# Mutating a minibinder against a bacterial MIP18 family-like protein

The target is a bacterial MIP18 family-like domain-containing protein.

Target sequence, possibly one domain of the protein: MCLTRETVIERLKEVYDPELGVNVVDLGLIYRMDIKNGHIFIEMTLTTPGCPLHDTIVNGVKAALSSLPSVESVEVDVVWDPPWTPEKISPEGREWLGF

Starting minibinder sequence: SSEAQMWFVIDVKRIIFRLKELKDVTPELKREVEELERELMRKIKERDYADKLPEAMKVIAEVEEMIENGESAKDIIEKTKKKLLEILQ

Backbone model:
């Protein structure tokens, strides 16, 4: 199976923010994704700075992507600019949350 | 505004999650919190509570204060449930 943006996005949808019960893609937490020769770089944020779930969510992303075939490395960079707002939540995430 | 409603829902879910993770929470208390969550989310789907956002933010702060003061999970959950149900009347 080729490592594609779609394959990576599908796997990221399996990683959830446990406070909100919505996956990291539908929450709009993924700001950037680069895939080159089996190397995945993710730039992402969290819903609040200093969240005690920081490591849980970030390690979940690393683990989920590392399990994909043909992955050589996964790097995740957590950024706080621009700050996350609920407007970044996808239509699917909004429906799940009851917006 | 629709953003304020989104933050209100997020804050309610944060409160619920915090209650489930209290140090001395029992499985029985956790089930009570899950039942509360289902009731609150049902109400949120039926009404807009954007004007109650400041009250939800106060509840978050009050939960943290009760934890810092060493109150039991039972007392925190009981007090917080009463406040949330009042907000979402």
């Amino acid at each position: 199976m080729c490592l594609t943006r779609e394959t990576v996005i599908e796997r990221l949808k399996e990683v959830y923010d446990p406070e909100l019960g919505v996956n990291v893609v539908d929450l709009g937490l993924i700001y950037r994704m680069d895939i080159k020769n089996g190397h995945i770089f993710i730039e992402m944020t969290l819903t609040t700075p200093g969240c005690p779930l920081h490591d849980t969510i970030v390690n979940g992303v690393k683990a989920a992507l590392s399990s994909l075939p043909s992955v050589e490395s996964v790097e995740v960079d957590v950024v706080w600019d621009p700050p996350w707002t609920p407007e970044k939540i996808s239509p699917e995430g909004r429906e799940w949350l009851g917006f | 505004s629709s953003e304020a409603q989104m933050w209100f829902v997020i804050d309610v879910k944060r409160i619920i999650f915090r209650l489930k993770e209290l140090k001395d929470v029992t499985p029985e208390l956790k089930r009570e919190v899950e039942e509360l969550e289902r009731e609150l989310m049902r109400k949120i789907k039926e009404r807009d509570y954007a004007d109650k956002l400041p009250e939800a933010m106060k509840v978050i702060a009050e939960v943290e204060e009760m934890i810092e003061n060493g109150e039991s999970a039972k007392d925190i959950i009981e007090k917080t449930k009463k406040k949330l149900l009042e907000i979402l009347q």

All structures and effects on binding described here come from computational prediction, not laboratory measurement.

## Helix 3 and the middle of helix 1

The first step is Lys58Arg, at a binder position on helix 3 with no steady target contact. True or false: predicted binding falls below that of the starting design? False; it stays about level. Arginine makes no steady contact either, so the starting design remains the current lead.

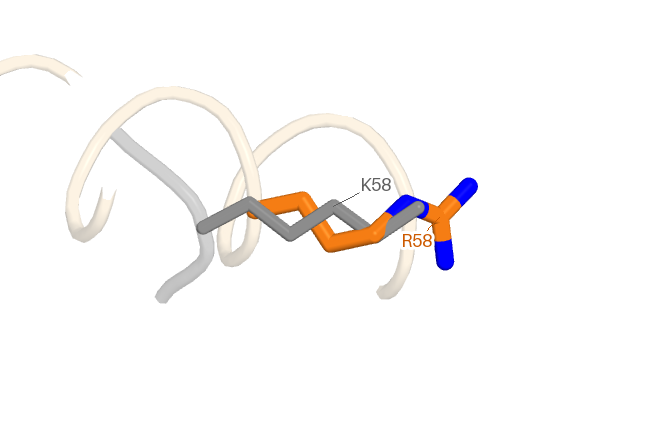
Lys58Arg, with the old side chain gray and the new one orange; target residues, blue in other close-ups, are too distant to draw. Here and below, any dashes link polar atoms that lie close in one sampled model; only those that persist from model to model count as bonds in the text.

The binder's Ile10 rests against the target's Leu20, Trp84 and Pro86. Does Ile10Leu weaken or strengthen the predicted association? Neither, to any clear degree. Leucine also reaches target Leu97 and Phe99, but wider coverage of this hydrophobic patch brings no evident gain here, and isoleucine stays.

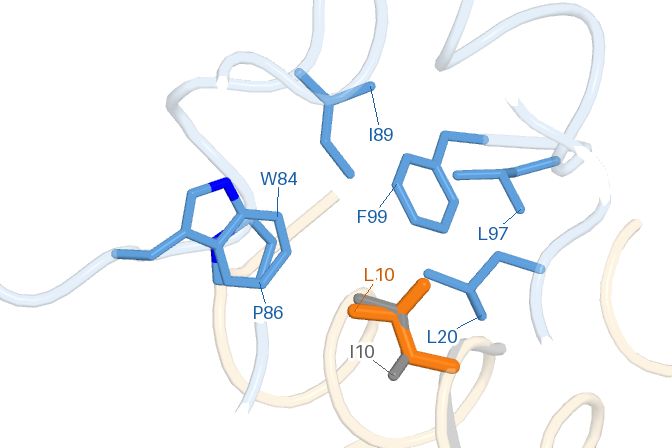
Ile10Leu with target Leu20, Trp84, Pro86, Ile89, Leu97 and Phe99.

Farther along helix 1, Phe17 lies against the target's Pro18 and Glu19. How does Phe17Ile compare with the current lead? It is predicted to bind far more weakly. Isoleucine keeps Glu19 but loses Pro18. Aromatic rings stack well on proline, and a shorter, branched side chain probably cannot replace that fit.

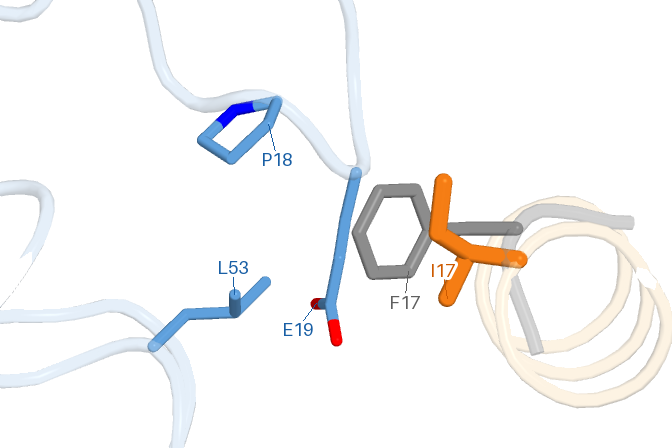
Phe17Ile with target Pro18, Glu19 and Leu53.

## Along helix 1 and across to helix 2

Glu3Ala/Ile10Leu/Phe17Gly/Lys45Leu revisits both positions. It also replaces Glu3, near the target's like-charged Glu87, and Lys45, which grazes target Gly98. What happens to predicted binding? It deteriorates sharply.

Leu10 spreads across the hydrophobic patch, and binder Arg14 gains a salt bridge to target Asp17. Yet Ala3, Gly17 and Leu45 only brush the target. Losing the Phe17 ring is a plausible cause, though this step does not isolate it.

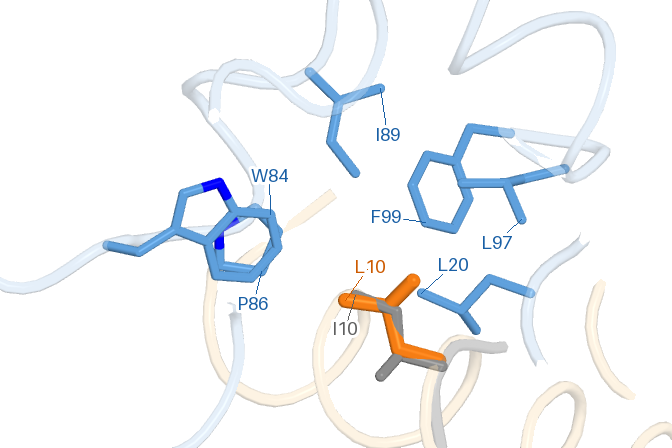
Ile10Leu within this combination, with target Leu20, Trp84, Pro86, Ile89, Leu97 and Phe99.

The binder's Met6 touches target Pro86 and Phe99, while its Trp7 touches target Trp84 and Pro86. Is Glu3Met/Met6Ser/Trp7Val/Lys45Thr a better binder than the current lead? No, it is predicted to be much poorer. Met3 now meets target Pro86 and Glu87, but Ser6 loses Pro86, Val7 loses Trp84 and Thr45 has no steady contact. Shrinking two large hydrophobic side chains probably outweighs any relief from charge repulsion.

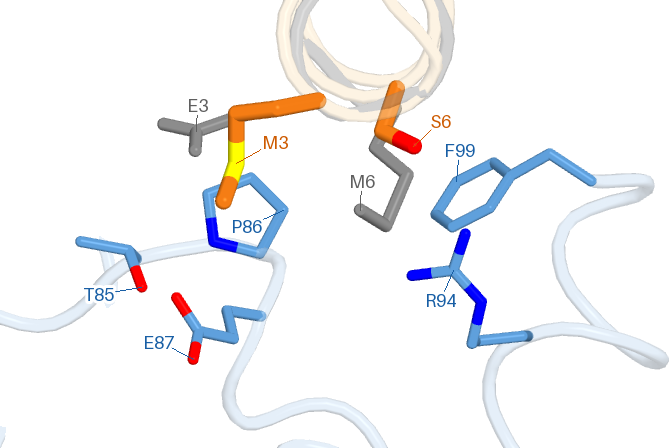
Glu3Met/Met6Ser with target Thr85, Pro86, Glu87, Arg94 and Phe99.

Glu3Asp/Ile10Asn/Arg14Lys/Lys45Ser includes changes to Ile10, on the hydrophobic patch, and Arg14, which leans on target Glu19. True or false: this variant is predicted to bind less well than the current lead? True, by a wide margin. No reliable placement emerges, so new contacts are unknown. Polar asparagine facing a greasy surface is one likely liability.

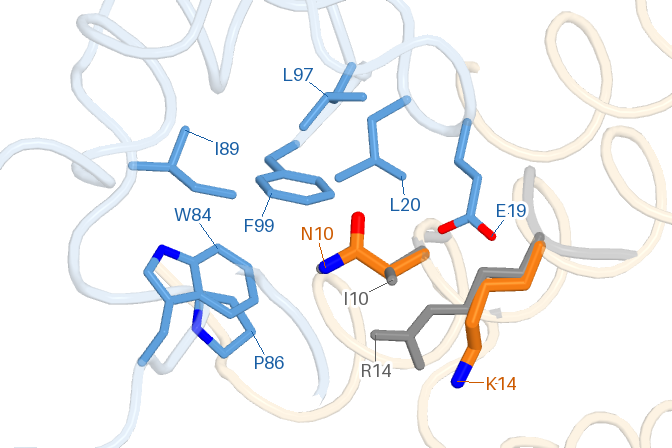
Ile10Asn/Arg14Lys laid onto the earlier pose, with target Glu19, Leu20, Trp84, Pro86, Ile89, Leu97 and Phe99.

Ile10Phe puts a ring where isoleucine meets target Leu20, Trp84 and Pro86. Does it weaken or strengthen the modelled association? It weakens it greatly. Phenylalanine keeps those partners and adds target Ile89 and Leu97, while binder Met6 reaches target Arg94. The contacts do not explain the loss, though the ring may be too bulky to settle comfortably.

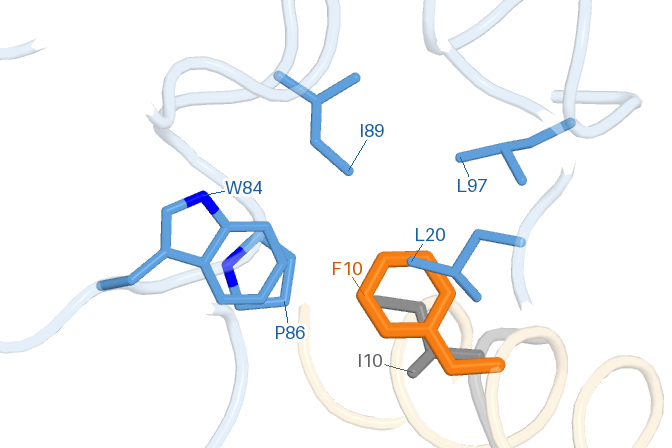
Ile10Phe with target Leu20, Trp84, Pro86, Ile89 and Leu97.

Gln5Trp/Trp7Arg/Arg14Leu/Phe17Asp replaces Gln5, which has no steady partner, and binder residues covering the target's Trp84, Pro86, Pro18 and Glu19. How does it compare with the current lead? Predicted binding is far weaker, with no dependable pose. Two contacting aromatic rings are gone, and the new aspartate may repel target Glu19.

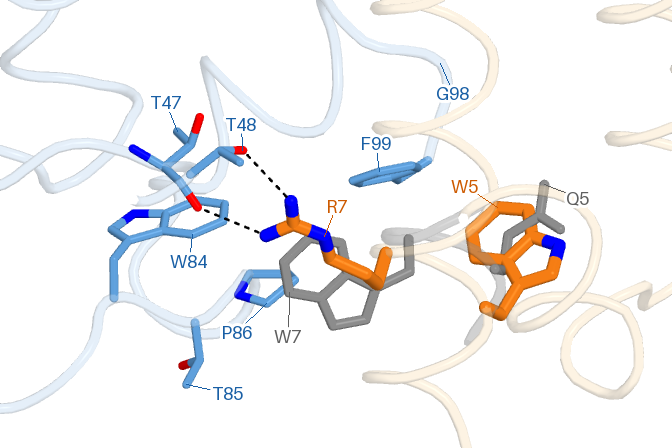
Gln5Trp/Trp7Arg with target Thr47, Thr48, Trp84, Thr85, Pro86, Gly98 and Phe99.

Next comes Gln5Met/Arg14Ser/Ile44Tyr/Lys45Leu. Of the old residues, only Arg14 and Lys45 reach the target, at Glu19 and, faintly, Gly98. What happens to binding? It is predicted to deteriorate. Ser14 hydrogen-bonds to Glu19, Leu45 still skims Gly98, and the other two find no steady partner. Serine may be a poor substitute for a long, positive side chain beside an acidic loop.

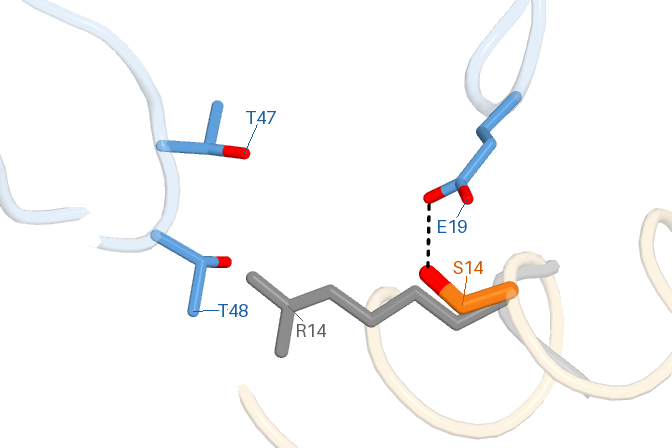
Arg14Ser with target Glu19, Thr47 and Thr48.

## In and around the contact face of helix 1

Asp11Glu/Val12Leu/Glu21Met/Val63Ala changes four binder residues that lack steady target contacts. Is this a better binder than the current lead? Yes, it is predicted to be, and it becomes the new lead with all four mutations carried forward.

Among them, only Glu11 reaches the target, grazing Thr48. Elsewhere, binder Arg14 gains a salt bridge to target Asp17 and contact with Leu20, while binder Arg18 forms a salt bridge to target Glu19. The benefit may be indirect, through better presentation of these arginines, and no single mutation can take the credit.

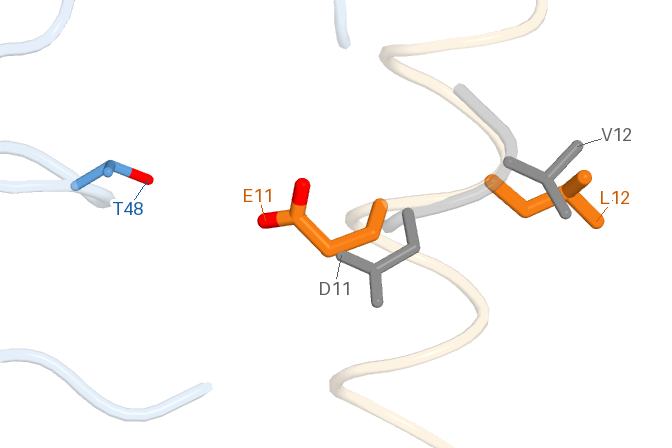
Asp11Glu/Val12Leu with target Thr48.

In this lead, Ile10 touches just Leu20 and Trp84 of the target. True or false: Ile10Leu now lowers predicted binding? False; it improves it, and the mutation joins the current lead.

Leucine adds target Pro86, Leu97 and Phe99, and binder Arg14 and Arg18 settle against target Glu19. The same mutation was neutral earlier, with the same leucine contacts, so its value seems to depend on its surroundings. Here it may help by restoring the Pro86 contact that isoleucine had lost.

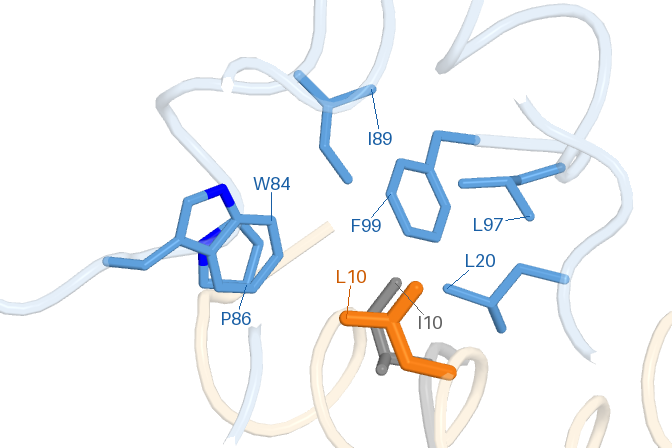
Ile10Leu with target Leu20, Trp84, Pro86, Ile89, Leu97 and Phe99.

Met6Arg/Trp7Ile/Arg14Tyr/Arg18Gln replaces the binder pair around target Pro86 and both arginines that pair with the acidic loop at Asp17 and Glu19. Does it weaken or strengthen the predicted association? It weakens it severely, leaving the binder's placement uncertain. Giving up hydrophobic packing and charge pairing together is the likely reason.

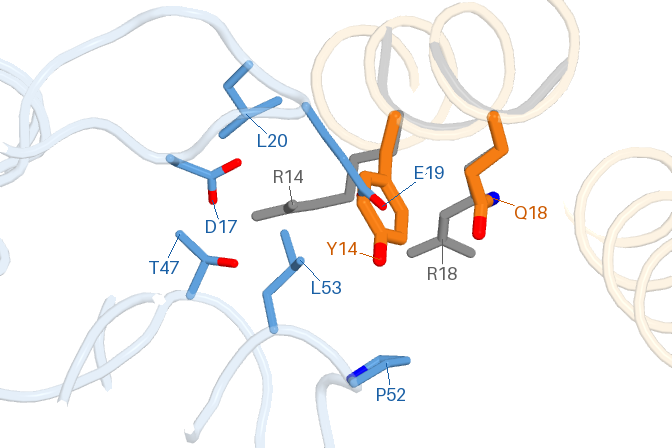
Arg14Tyr/Arg18Gln overlaid on the lead's pose, with target Asp17, Glu19, Leu20, Thr47, Pro52 and Leu53.

## The hydrophobic patch and the target's tail

The binder's Lys13 lies against target Leu97 and hydrogen-bonds to its backbone, while Lys45 now rests on target Gly98. Met6Gln/Leu10Pro/Lys13Arg/Lys45Arg changes both, plus two residues on the hydrophobic patch. How does it compare with the current lead? Computed binding is much weaker, and no trustworthy pose emerges. Proline is a natural suspect, since it interrupts a helix's backbone hydrogen bonds.

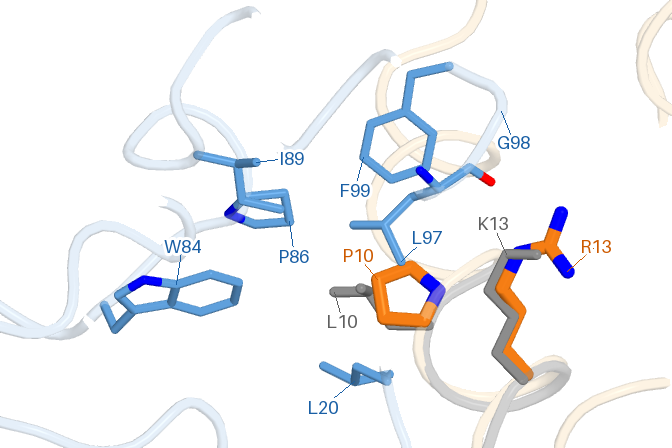
Leu10Pro/Lys13Arg overlaid on the lead's pose, with target Leu20, Trp84, Pro86, Ile89, Leu97, Gly98 and Phe99.

Trp7Met/Leu10Glu/Arg14Val/Met41Gln alters two binder residues touching target Trp84, the arginine bridging target Asp17 and Glu19, and a methionine against target Gly98. What happens to predicted binding? It drops steeply, with no clear docking arrangement. Burying glutamate among nonpolar residues is probably costly, and valine cannot form salt bridges.

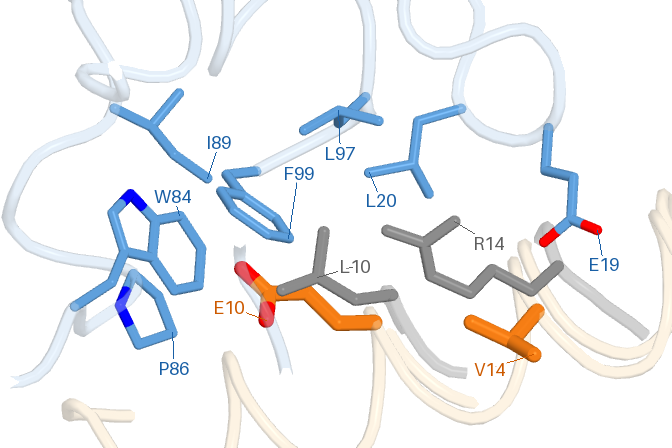
Leu10Glu/Arg14Val overlaid on the lead's pose, with target Glu19, Leu20, Trp84, Pro86, Ile89, Leu97 and Phe99.

The binder's Val9 shares target Phe99 with Met6, while Trp7 and Lys13 flank the same patch. Is Met6Phe/Trp7Ile/Val9Phe/Lys13Phe a better binder than the current lead? No, it is predicted to be far poorer and cannot be placed reliably. Three new rings may crowd the interface, and phenylalanine cannot supply lysine's side-chain hydrogen bond.

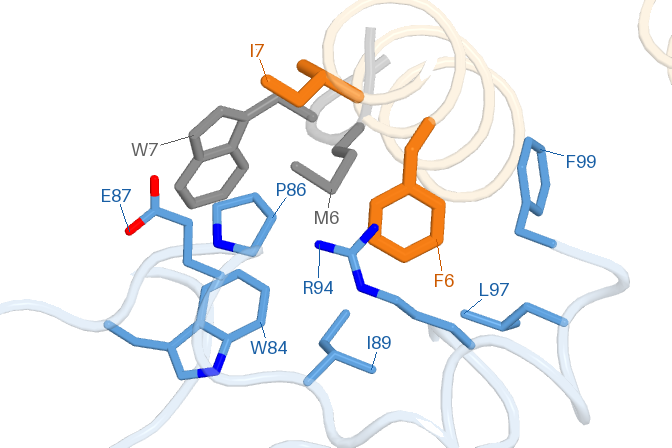
Met6Phe/Trp7Ile with target Trp84, Pro86, Glu87, Ile89, Arg94, Leu97 and Phe99.

## Helix 4 and the target's acidic loop

Asp75, on the binder's helix 4, has no steady target contact. True or false: Asp75Thr reduces predicted binding? False; it is essentially unchanged. Threonine also stays clear of the target, and the mutation is not kept.

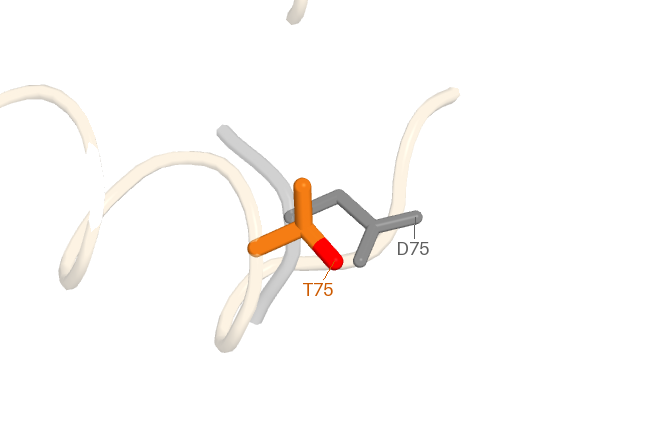
Asp75Thr, with no target residue near enough to draw.

The binder's Arg18 lies along target Glu19 and forms a salt bridge with it. Does Arg18Lys weaken or strengthen the modelled association? It does neither appreciably, and arginine stays. Lysine only brushes Glu19, which suggests that this salt bridge is dispensable or that a nearby positive charge is enough.

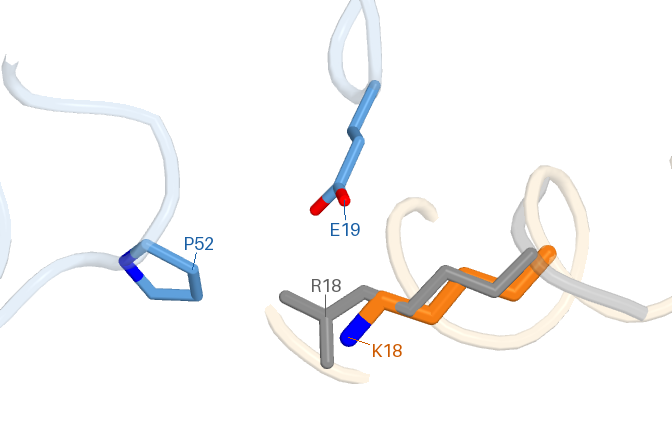
Arg18Lys with target Glu19 and Pro52.

Leu10Val/Glu11Gln/Phe17Leu/Arg18Ala changes the binder's contacts with the hydrophobic patch and with target Thr48, Pro18 and Glu19. How does it compare with the current lead? It is predicted to bind far more weakly.

The pose shifts: Val10 keeps only target Leu20 and Trp84, Leu17 loses Pro18, and Gln11 and Ala18 have no steady partners. Binder Arg14 also loses target Asp17, Leu20 and Thr47. Smaller side chains probably unseat the helix, and new contacts from Lys13 and Lys45 do not appear to compensate.

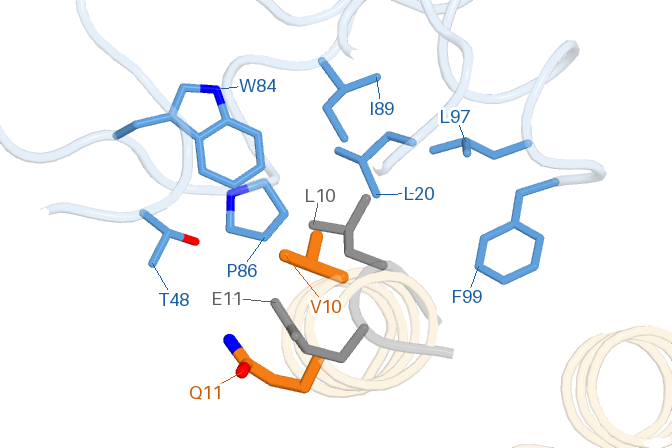
Leu10Val/Glu11Gln with target Leu20, Thr48, Trp84, Pro86, Ile89, Leu97 and Phe99.

## The whole interface

The best design overall carries Ile10Leu/Asp11Glu/Val12Leu/Glu21Met/Val63Ala. It is predicted to bind better than the start, with a confidently modelled interface.

Final sequence: SSEAQMWFVLELKRIIFRLKMLKDVTPELKREVEELERELMRKIKERDYADKLPEAMKVIAEAEEMIENGESAKDIIEKTKKKLLEILQ

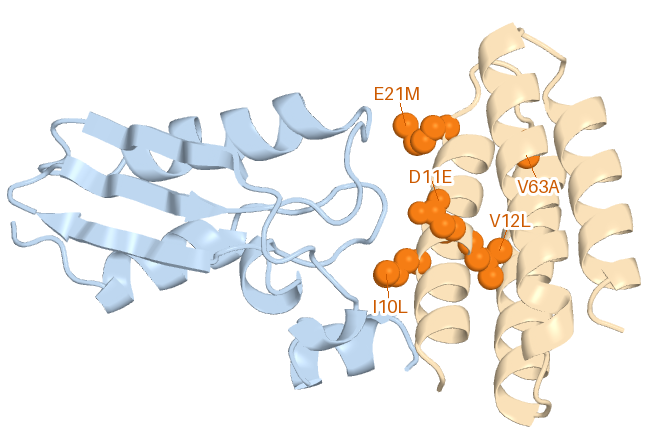
The final complex, with the target pale blue, the binder pale orange and side chains that differ from the start as orange spheres.

The predictions favor a binder whose helix 1 serves two surfaces. For the target's hydrophobic patch of Leu20, Trp84, Pro86, Leu97 and Phe99, they favor nonpolar Met6, Trp7, Val9 and Leu10. At position 10, leucine matches or beats isoleucine, depending on the surrounding sequence. At the edge, Lys13 hydrogen-bonds to the target's Leu97 backbone, while Met41 and Lys45 cover target Gly98.

For the target's acidic loop, they favor an aromatic Phe17 against Pro18 and a long, positive Arg14 reaching Asp17, Glu19 and nearby Thr47. Binder position 18 accepts arginine or lysine.

The clearest things to avoid are phenylalanine at binder position 10 and isoleucine in place of the ring at 17. With less certainty, because the mutations came in groups, the predictions also disfavor polar residues or proline at 10, smaller side chains at 6 and 7, and replacing Arg14.